User: The target is an RPW8 domain-containing protein from Brassica.

Target sequence: MDISLLPVSEVLKLLISEFKKLRDFKDLFETLASTTQRIAPIIAQMEKAQKVLDPANKDLDVLSKTMRRAIELVRECPRGITDKRRYTKEIDLINKSILTFCQRERRDSLFED

Starting minibinder: ASSDEDYEIALKLLFAVADQLYQFLYRRLQRLRRRGGASPELVARIEVELGALASAKQRIQEAIEEFERERARRA

Here is the predicted structure of the unmutated complex.
């Protein structure tokens, strides 16, 4: 369980493998899985470049944290979701992670959802 | 009833994952364009994947809406 040491590209591959265990999701699954597999090497290149060229950029760190959180949530699904309030809160936190850098989130923060 | 709620929660998690990937790549593309000098191949690859993620997000959202309609019909 030492996924905190994995590069983001490997975390994405692990996330897809966990989703494959949830056999309820037909074609949605295949589409996202194949897209994620194509994205993983792009992200690996970004990780190598970021250490040298843009070390202050936080987007990869945020993505890493949110994807690792998603893995933890997916791993609990096969046993049944016993704390649905916690899951809803965690999904909302994931949705807000990168969206806080988008102007869409700022426009919507004046209204209650 | 419990498995129905679990299914909907899993769909929403799947959507959240797809959306976070989309937002990440969108922000990265904007940074690459603003700085200039980015490989045209990399820019094109990111644009293709943004389109694929948008399509995936739409399909997942449609699945959520279809599930909600089915639940309403059974109520």
């Amino acid at each position: 369980m030492d996924i905190s040491l994995l590069p983001v590209s490997e975390v994405l591959k692990l996330l897809i493998s966990e989703f494959k265990k949830l056999r309820d999701f037909k074609d949605l699954f295949e589409t996202l899985a194949s897209t994620t597999q194509r994205i993983a090497p792009i992200i690996a290149q970004m990780e190598k470049a970021q250490k040298v060229l843009d070390p202050a950029n936080k987007d990869l760190d945020v993505l890493s944290k949110t994807m690792r959180r998603a893995i933890e949530l997916v791993r609990e699904c096969p046993r049944g979701i016993t704390d649905k309030r916690r899951y809803t809160k965690e999904i909302d936190l994931i949705n807000k992670s990168i969206l806080t850098f988008c102007q869409r989130e700022r426009r919507d923060s004046l209204f209650e959802d | 009833a419990s498995s129905d709620e679990d299914y909907e929660i899993a769909l929403k998690l799947l959507f959240a994952v797809a959306d976070q990937l989309y937002q990440f790549l969108y922000r990265r593309l904007q940074r690459l364009r603003r700085r200039g000098g980015a490989s045209p191949e990399l820019v094109a690859r990111i644009e293709v994947e943004l389109g694929a993620l948008a399509s995936a997000k739409q399909r997942i959202q449609e699945a959520i809406e279809e599930f909600e309609r089915e639940r309403a019909r059974r109520a």

Model: Every structure and effect here comes from comparing computed models, not from measurement.

User: The binder's Ala18 packs against target Leu32, and its Leu25 against Ile39. What do A18S and L25A do together?

Model: Predicted binding suffers badly, so both are dropped. The binder no longer docks convincingly. Each substitution plausibly weakens hydrophobic packing, but their effects cannot be separated.

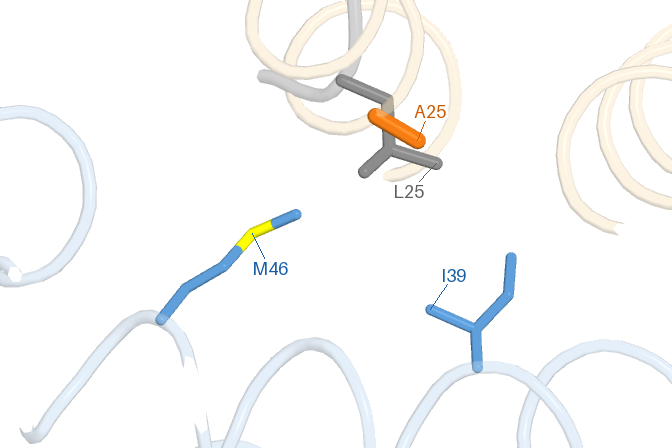
L25A near target Ile39 and Met46, with the old side chain gray, the new one orange and target residues blue. In every panel, a dashed line is a polar contact in that particular model; the discussion ignores those that don't recur across predictions.

User: Ile9 rests on target Ile81, Lys84 and Tyr87. Is I9T a good idea?

Model: A bad one: predicted affinity plummets, and Ile9 stays. Threonine only grazes target Thr88, probably being too small and polar for this patch.

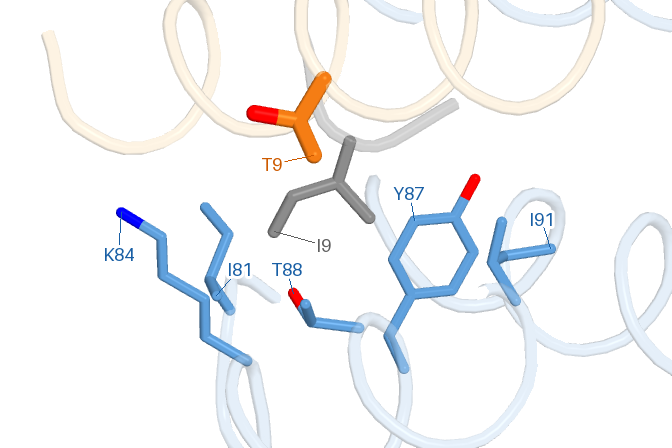
I9T with target Ile81, Lys84, Tyr87 and Thr88.

User: Arg28 touches target Met46, and Arg31 forms a salt bridge with Asp54. Do R28Y and R31Y improve the fit?

Model: No, modelled binding worsens, and the pair is discarded. Tyr28 packs on target Ile42, Met46 and Leu53, while Tyr31 touches Leu53 and hydrogen-bonds to the Val52 backbone. The lost salt bridge may outweigh these gains.

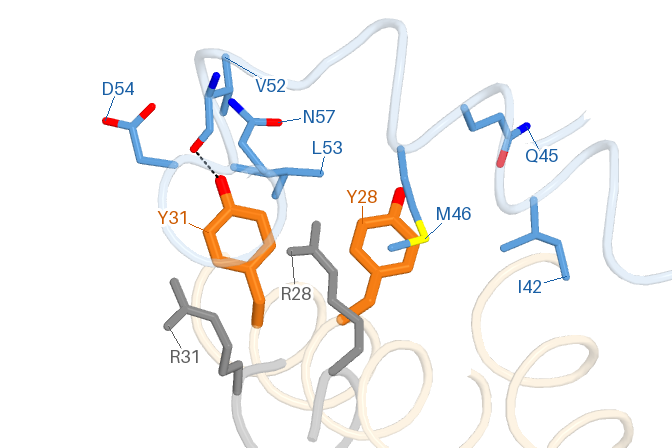
R28Y and R31Y with target Met46, Leu53 and Asp54.

User: Arg31 pairs with target Asp54; Glu49 pairs with Arg38 and touches Ile39. Characterise R31L with E49D.

Model: Very unfavourable for predicted binding, so neither is kept. Asp49 retains its partners, but Leu31 merely brushes target Asn57, and the binder's Gln20 loses two hydrogen bonds. The missing charge at 31 is one suspect.

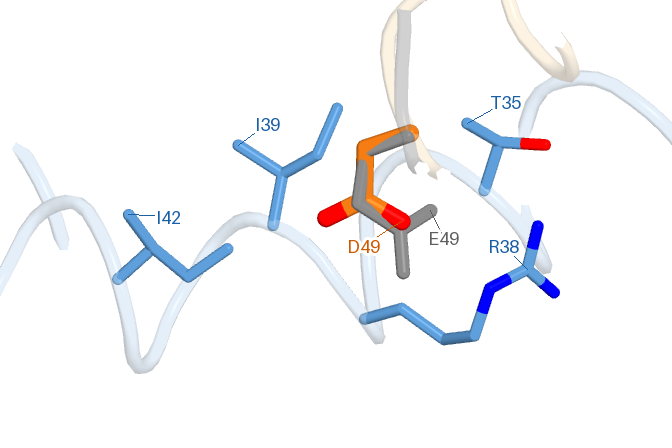
E49D with target Arg38 and Ile39.

User: Arg28 lies against target Met46. Is R28Y alone good or bad?

Model: Good: predicted affinity rises, making this the parent sequence. The ring likely suits hydrophobic Met46, which it still touches, and the binder's Arg31 adds a salt bridge to target Asp59. That points to R31Y as the liability in the earlier pair.

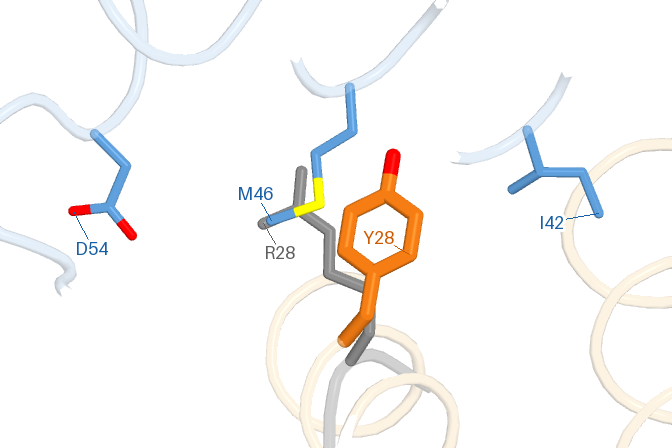
R28Y with target Ile42, Met46 and Asp54.

User: Asp6 touches target Ile81 and pairs with Lys84. Does D6E improve complementarity?

Model: No, computed binding is about unchanged, so the parent sequence stands. Glu6 keeps Ile81, while the binder's Glu8 takes over the salt bridge, perhaps an even trade.

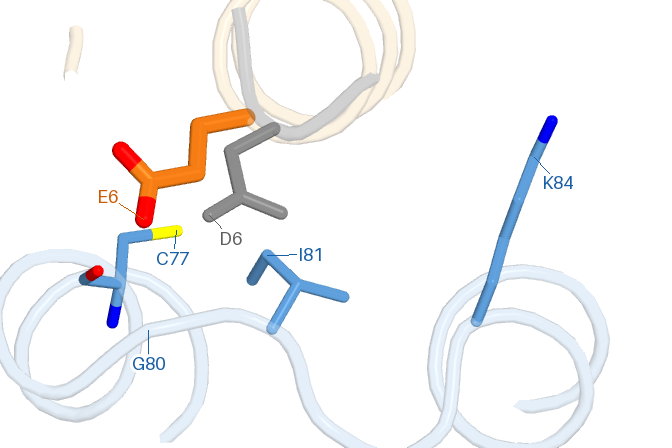
D6E with target Ile81 and Lys84.

User: Ala10 meets target Phe25, while Tyr26 has no lasting partner. What is the effect of A10V with Y26F?

Model: Neutral: predicted binding is essentially unaltered, and neither is retained. Val10 still meets Phe25, and Phe26 stays unengaged, so the interface seems to gain little.

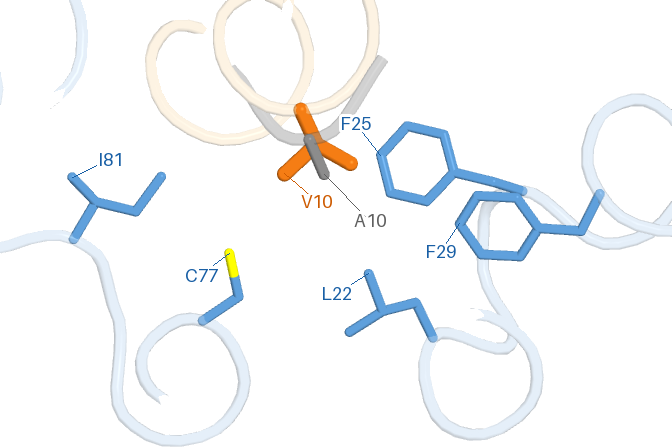
A10V with target Leu22, Phe25 and Phe29.

User: Asp19 grazes target Leu99, and Leu53 packs on Thr35 and Ile39. Are D19I and L53I worthwhile?

Model: No, expected affinity drops steeply, and both are rejected. Ile19 reaches target Ile98 and Cys102, but Ile53 nearly loses its partners and the binder shifts. Either substitution could be unsettling the fit.

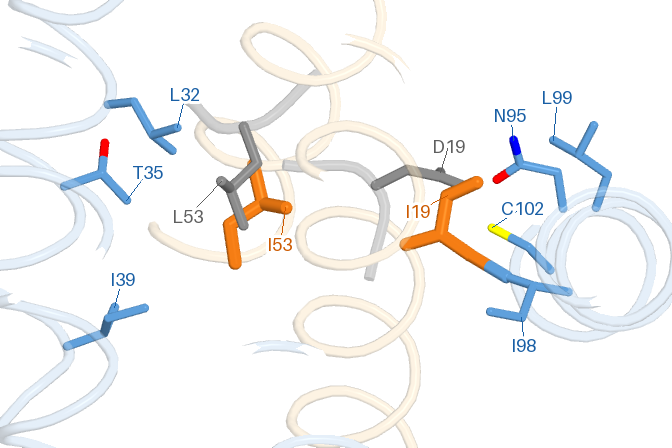
L53I and D19I with target Thr35, Ile39, Ile98 and Cys102.

User: Asp6 contacts target Ile81 and Lys84; Arg45 touches Ile42 and hydrogen-bonds to the Arg38 backbone. Do D6I and R45Y make a better match?

Model: No, predicted binding barely moves, so the parent sequence remains. Ile6 switches to target Leu22, and Tyr45 preserves the arginine's contacts. Neither original charge appears essential.

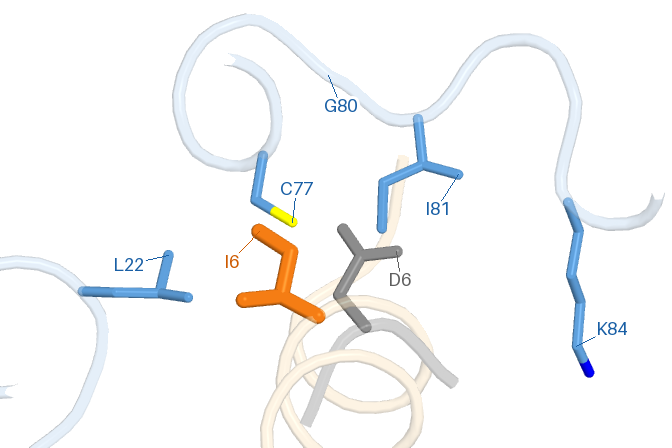
D6I with target Leu22, Ile81 and Lys84.

User: Asp6 again contacts target Ile81 and Lys84, and Leu14 packs on Phe19. How do D6E and L14G affect binding?

Model: Favourably: modelled binding improves, and both enter the parent sequence. Glu6 touches target Cys77, the binder's Glu8 pairs with Lys84, and Gly14 skims Phe19, Phe29 and Leu32. D6E alone was neutral, implicating glycine or the combination. Removing bulk may let the helix settle better, though the contacts do not establish that.

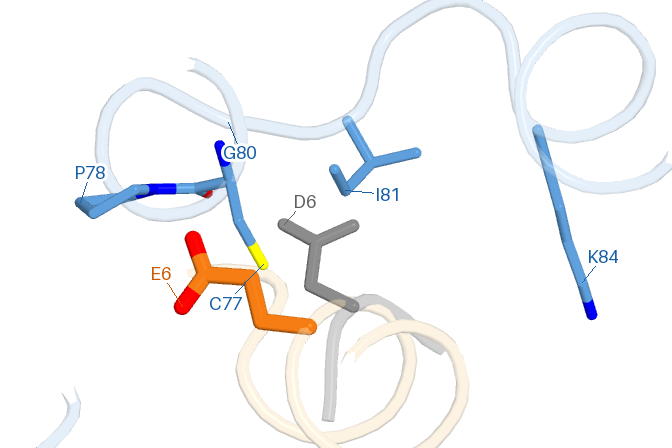
D6E with target Cys77, Ile81 and Lys84.

User: Phe24 nestles among target Ile43, Met46, Asp59, Leu60 and Leu63, and Arg45 touches Ile42. Good or bad: F24N with R45G?

Model: Bad; predicted affinity falls sharply, and both are dropped. Asn24 keeps only Leu63, and Gly45 has no steady partner. Underfilling the hydrophobic pocket probably hurts, though glycine may also loosen its helix.

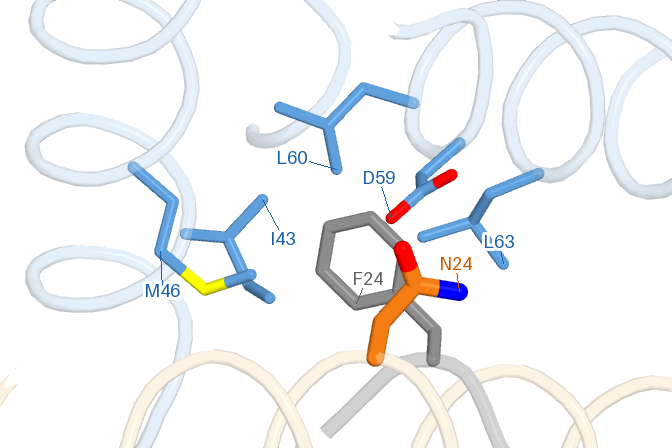
F24N with target Ile43, Met46, Leu60 and Leu63.

User: Glu5 touches target Ile81, and Ala10 meets Phe25 and Phe29. Do E5P and A10L improve the interface?

Model: Yes, computed binding improves, and both join the parent sequence. Pro5 makes no regular contact, while Leu10 spans target Leu22, Phe25 and Cys77. Leucine may fill this hollow better, and proline can suit the start of a helix, but neither is tested alone.

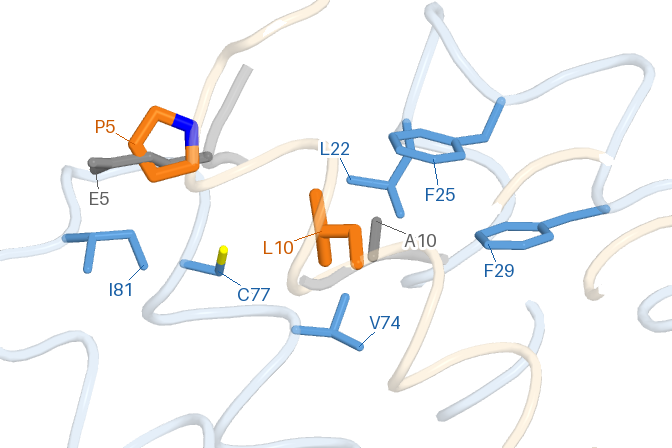
A10L and E5P with target Leu22, Phe25, Cys77 and Ile81.

User: Glu6 rests on target Cys77 and Ile81, and Phe24 fills its pocket, now touching Ile98 too. Characterise E6D with F24I.

Model: Unfavourable: predicted binding suffers, so neither is adopted. Asp6 keeps both partners, but Ile24 loses target Ile43, Leu60 and Ile98. Hydrophobicity without the ring's reach seems insufficient, although the binder's Glu8 also loses its salt bridge.

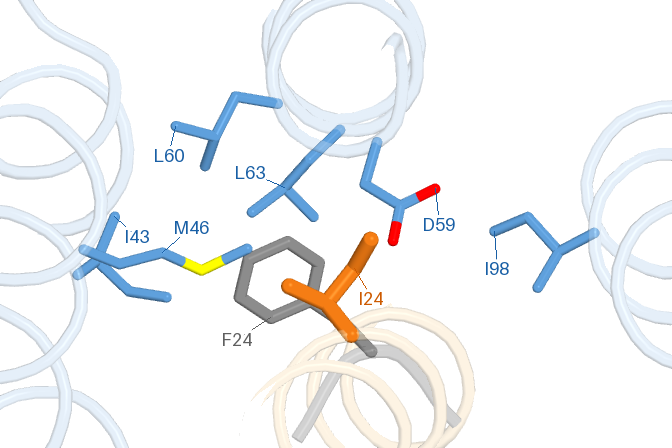
F24I with target Ile43, Met46, Leu60 and Ile98.

User: Ser2 has no stable partner, and Tyr7 lies on target Phe25. Are S2H and Y7Q a good idea?

Model: Neither good nor bad. Expected affinity holds steady, and the parent sequence stays. His2 touches target Asp24 and Gln7 still meets Phe25, suggesting that position 7 needs no ring.

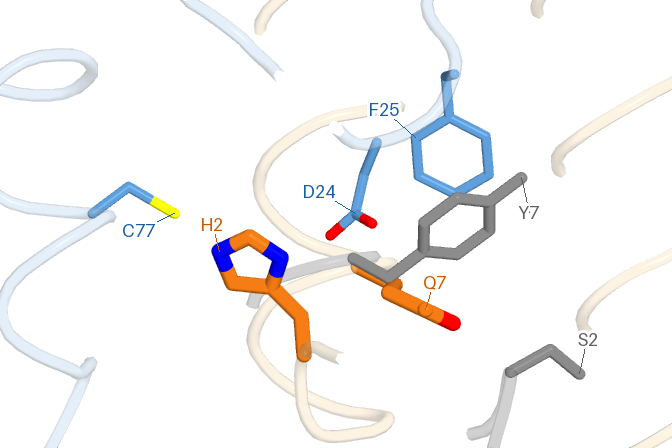
S2H and Y7Q with target Asp24 and Phe25, the old binder overlaid on the new pose.

User: Tyr7 touches target Phe25, and Arg31 pairs with both Asp54 and Asp59. Do Y7L and R31H fit better?

Model: No, modelled binding worsens, and both are set aside. Leu7 keeps Phe25, but His31 loses both salt bridges. That is the likelier cause, since histidine is shorter and mostly uncharged.

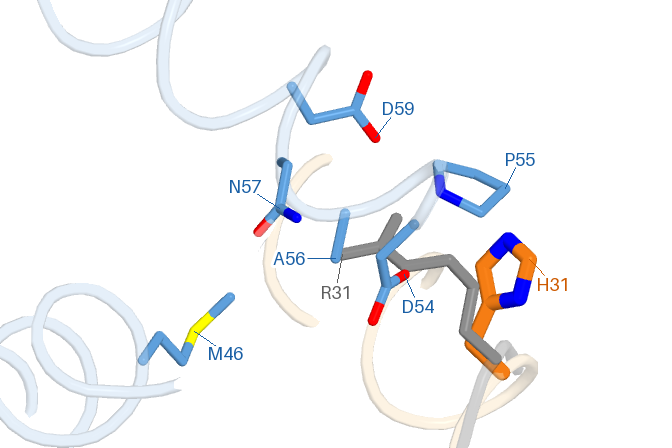
R31H with target Asp54 and Asp59.

User: Glu6 contacts target Cys77 and Ile81; Leu13 packs on Ala70, Leu73, Val74 and Ile91. What do E6D and L13I do?

Model: Predicted binding suffers, so neither is kept. Asp6 loses Cys77, Ile13 loses Ala70, and the binder's Glu8 again parts from target Lys84. Isoleucine's branching may fit poorly, but E6D could share the blame.

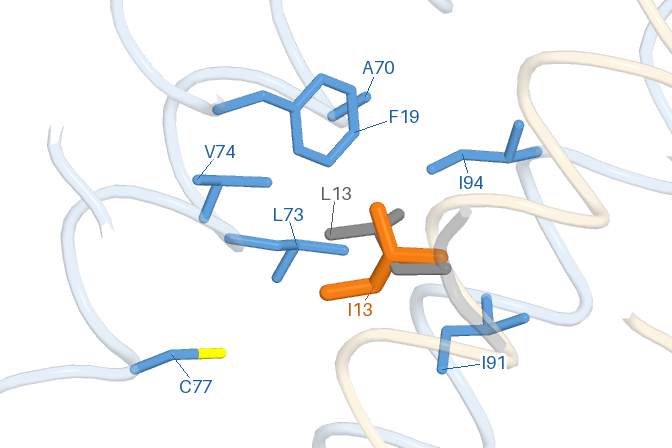
L13I with target Ala70, Leu73, Val74 and Ile91.

User: Tyr7 leans on target Phe25. Does Y7Q alone help or hurt?

Model: Neither, really. Computed affinity stays level, and Tyr7 remains. Glutamine maintains the contact, apparently an adequate stand-in.

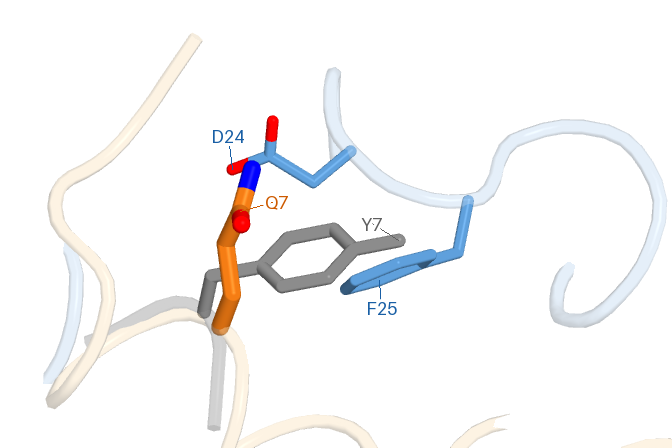
Y7Q with target Asp24 and Phe25.

User: Ala56 sits against target Thr31 and Leu32. Does A56I improve complementarity?

Model: No, predicted binding worsens, so alanine stays. Ile56 adds target Thr35, but the binder's Ala18 loses Leu32 and its Glu49 loses Thr35. The extra bulk may push the surfaces apart.

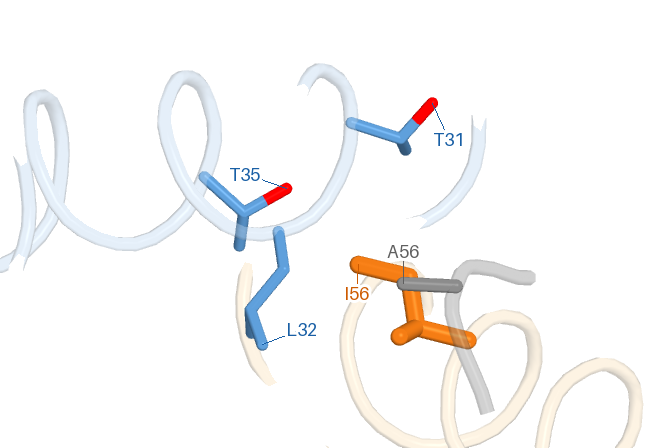
A56I with target Thr31, Leu32 and Thr35.

User: Ile60 packs on target Leu28 and Phe29. What is the effect of I60M?

Model: Unfavourable: modelled binding weakens, and Ile60 is retained. Met60 also reaches target Leu32, but the binder's Leu11 and Ala18 lose packing and its Gln20 loses a hydrogen bond. The longer chain may disturb the seating.

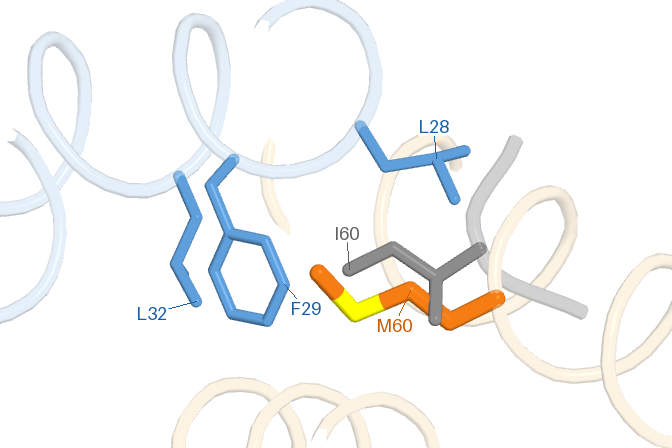
I60M with target Leu28, Phe29 and Leu32.

User: Which design is best overall?

Model: The parent sequence from round 12, carrying E5P, D6E, A10L, L14G and R28Y. It is predicted to bind far better than the start, with a confidently modelled interface.

Final sequence: ASSDPEYEILLKLGFAVADQLYQFLYRYLQRLRRRGGASPELVARIEVELGALASAKQRIQEAIEEFERERARRA

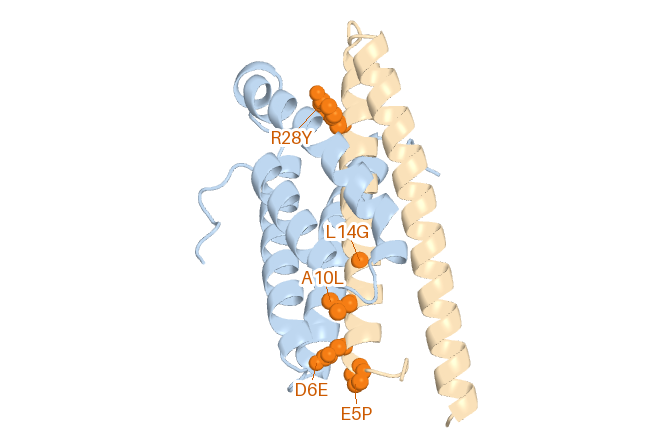
The final complex, target pale blue and binder pale orange, with side chains that differ from the start as orange spheres.

User: What does this target want from a binder?

Model: The predictions favor a hydrophobic face with well-fitted side chains. On the binder's first helix, that means Ile9 against target Ile81 and Tyr87, Leu10 against Leu22 and Phe25, Leu13 against Leu73 and Val74, a large ring at 24 in the Ile43 and Leu60 pocket, and Tyr28 on Met46. The binder's Val17, Leu21 and Leu25 extend that face, and its Gln20 hydrogen-bonds to the target backbone. On the second helix, the models favor Leu53, small Ala56 and compact Ile60 along the target surface from Leu28 to Ile39.

They also favor arginine at binder position 31, facing target Asp54 and Asp59, and accept glycine at 14. Positions 6 and 7 look more forgiving. Several of these preferences rest on paired substitutions and remain tentative. The predictions argue against small polar residues at binder positions 9 and 24, losing the charge at 31, and larger or longer side chains at 56 and 60, even when these touch more of the target.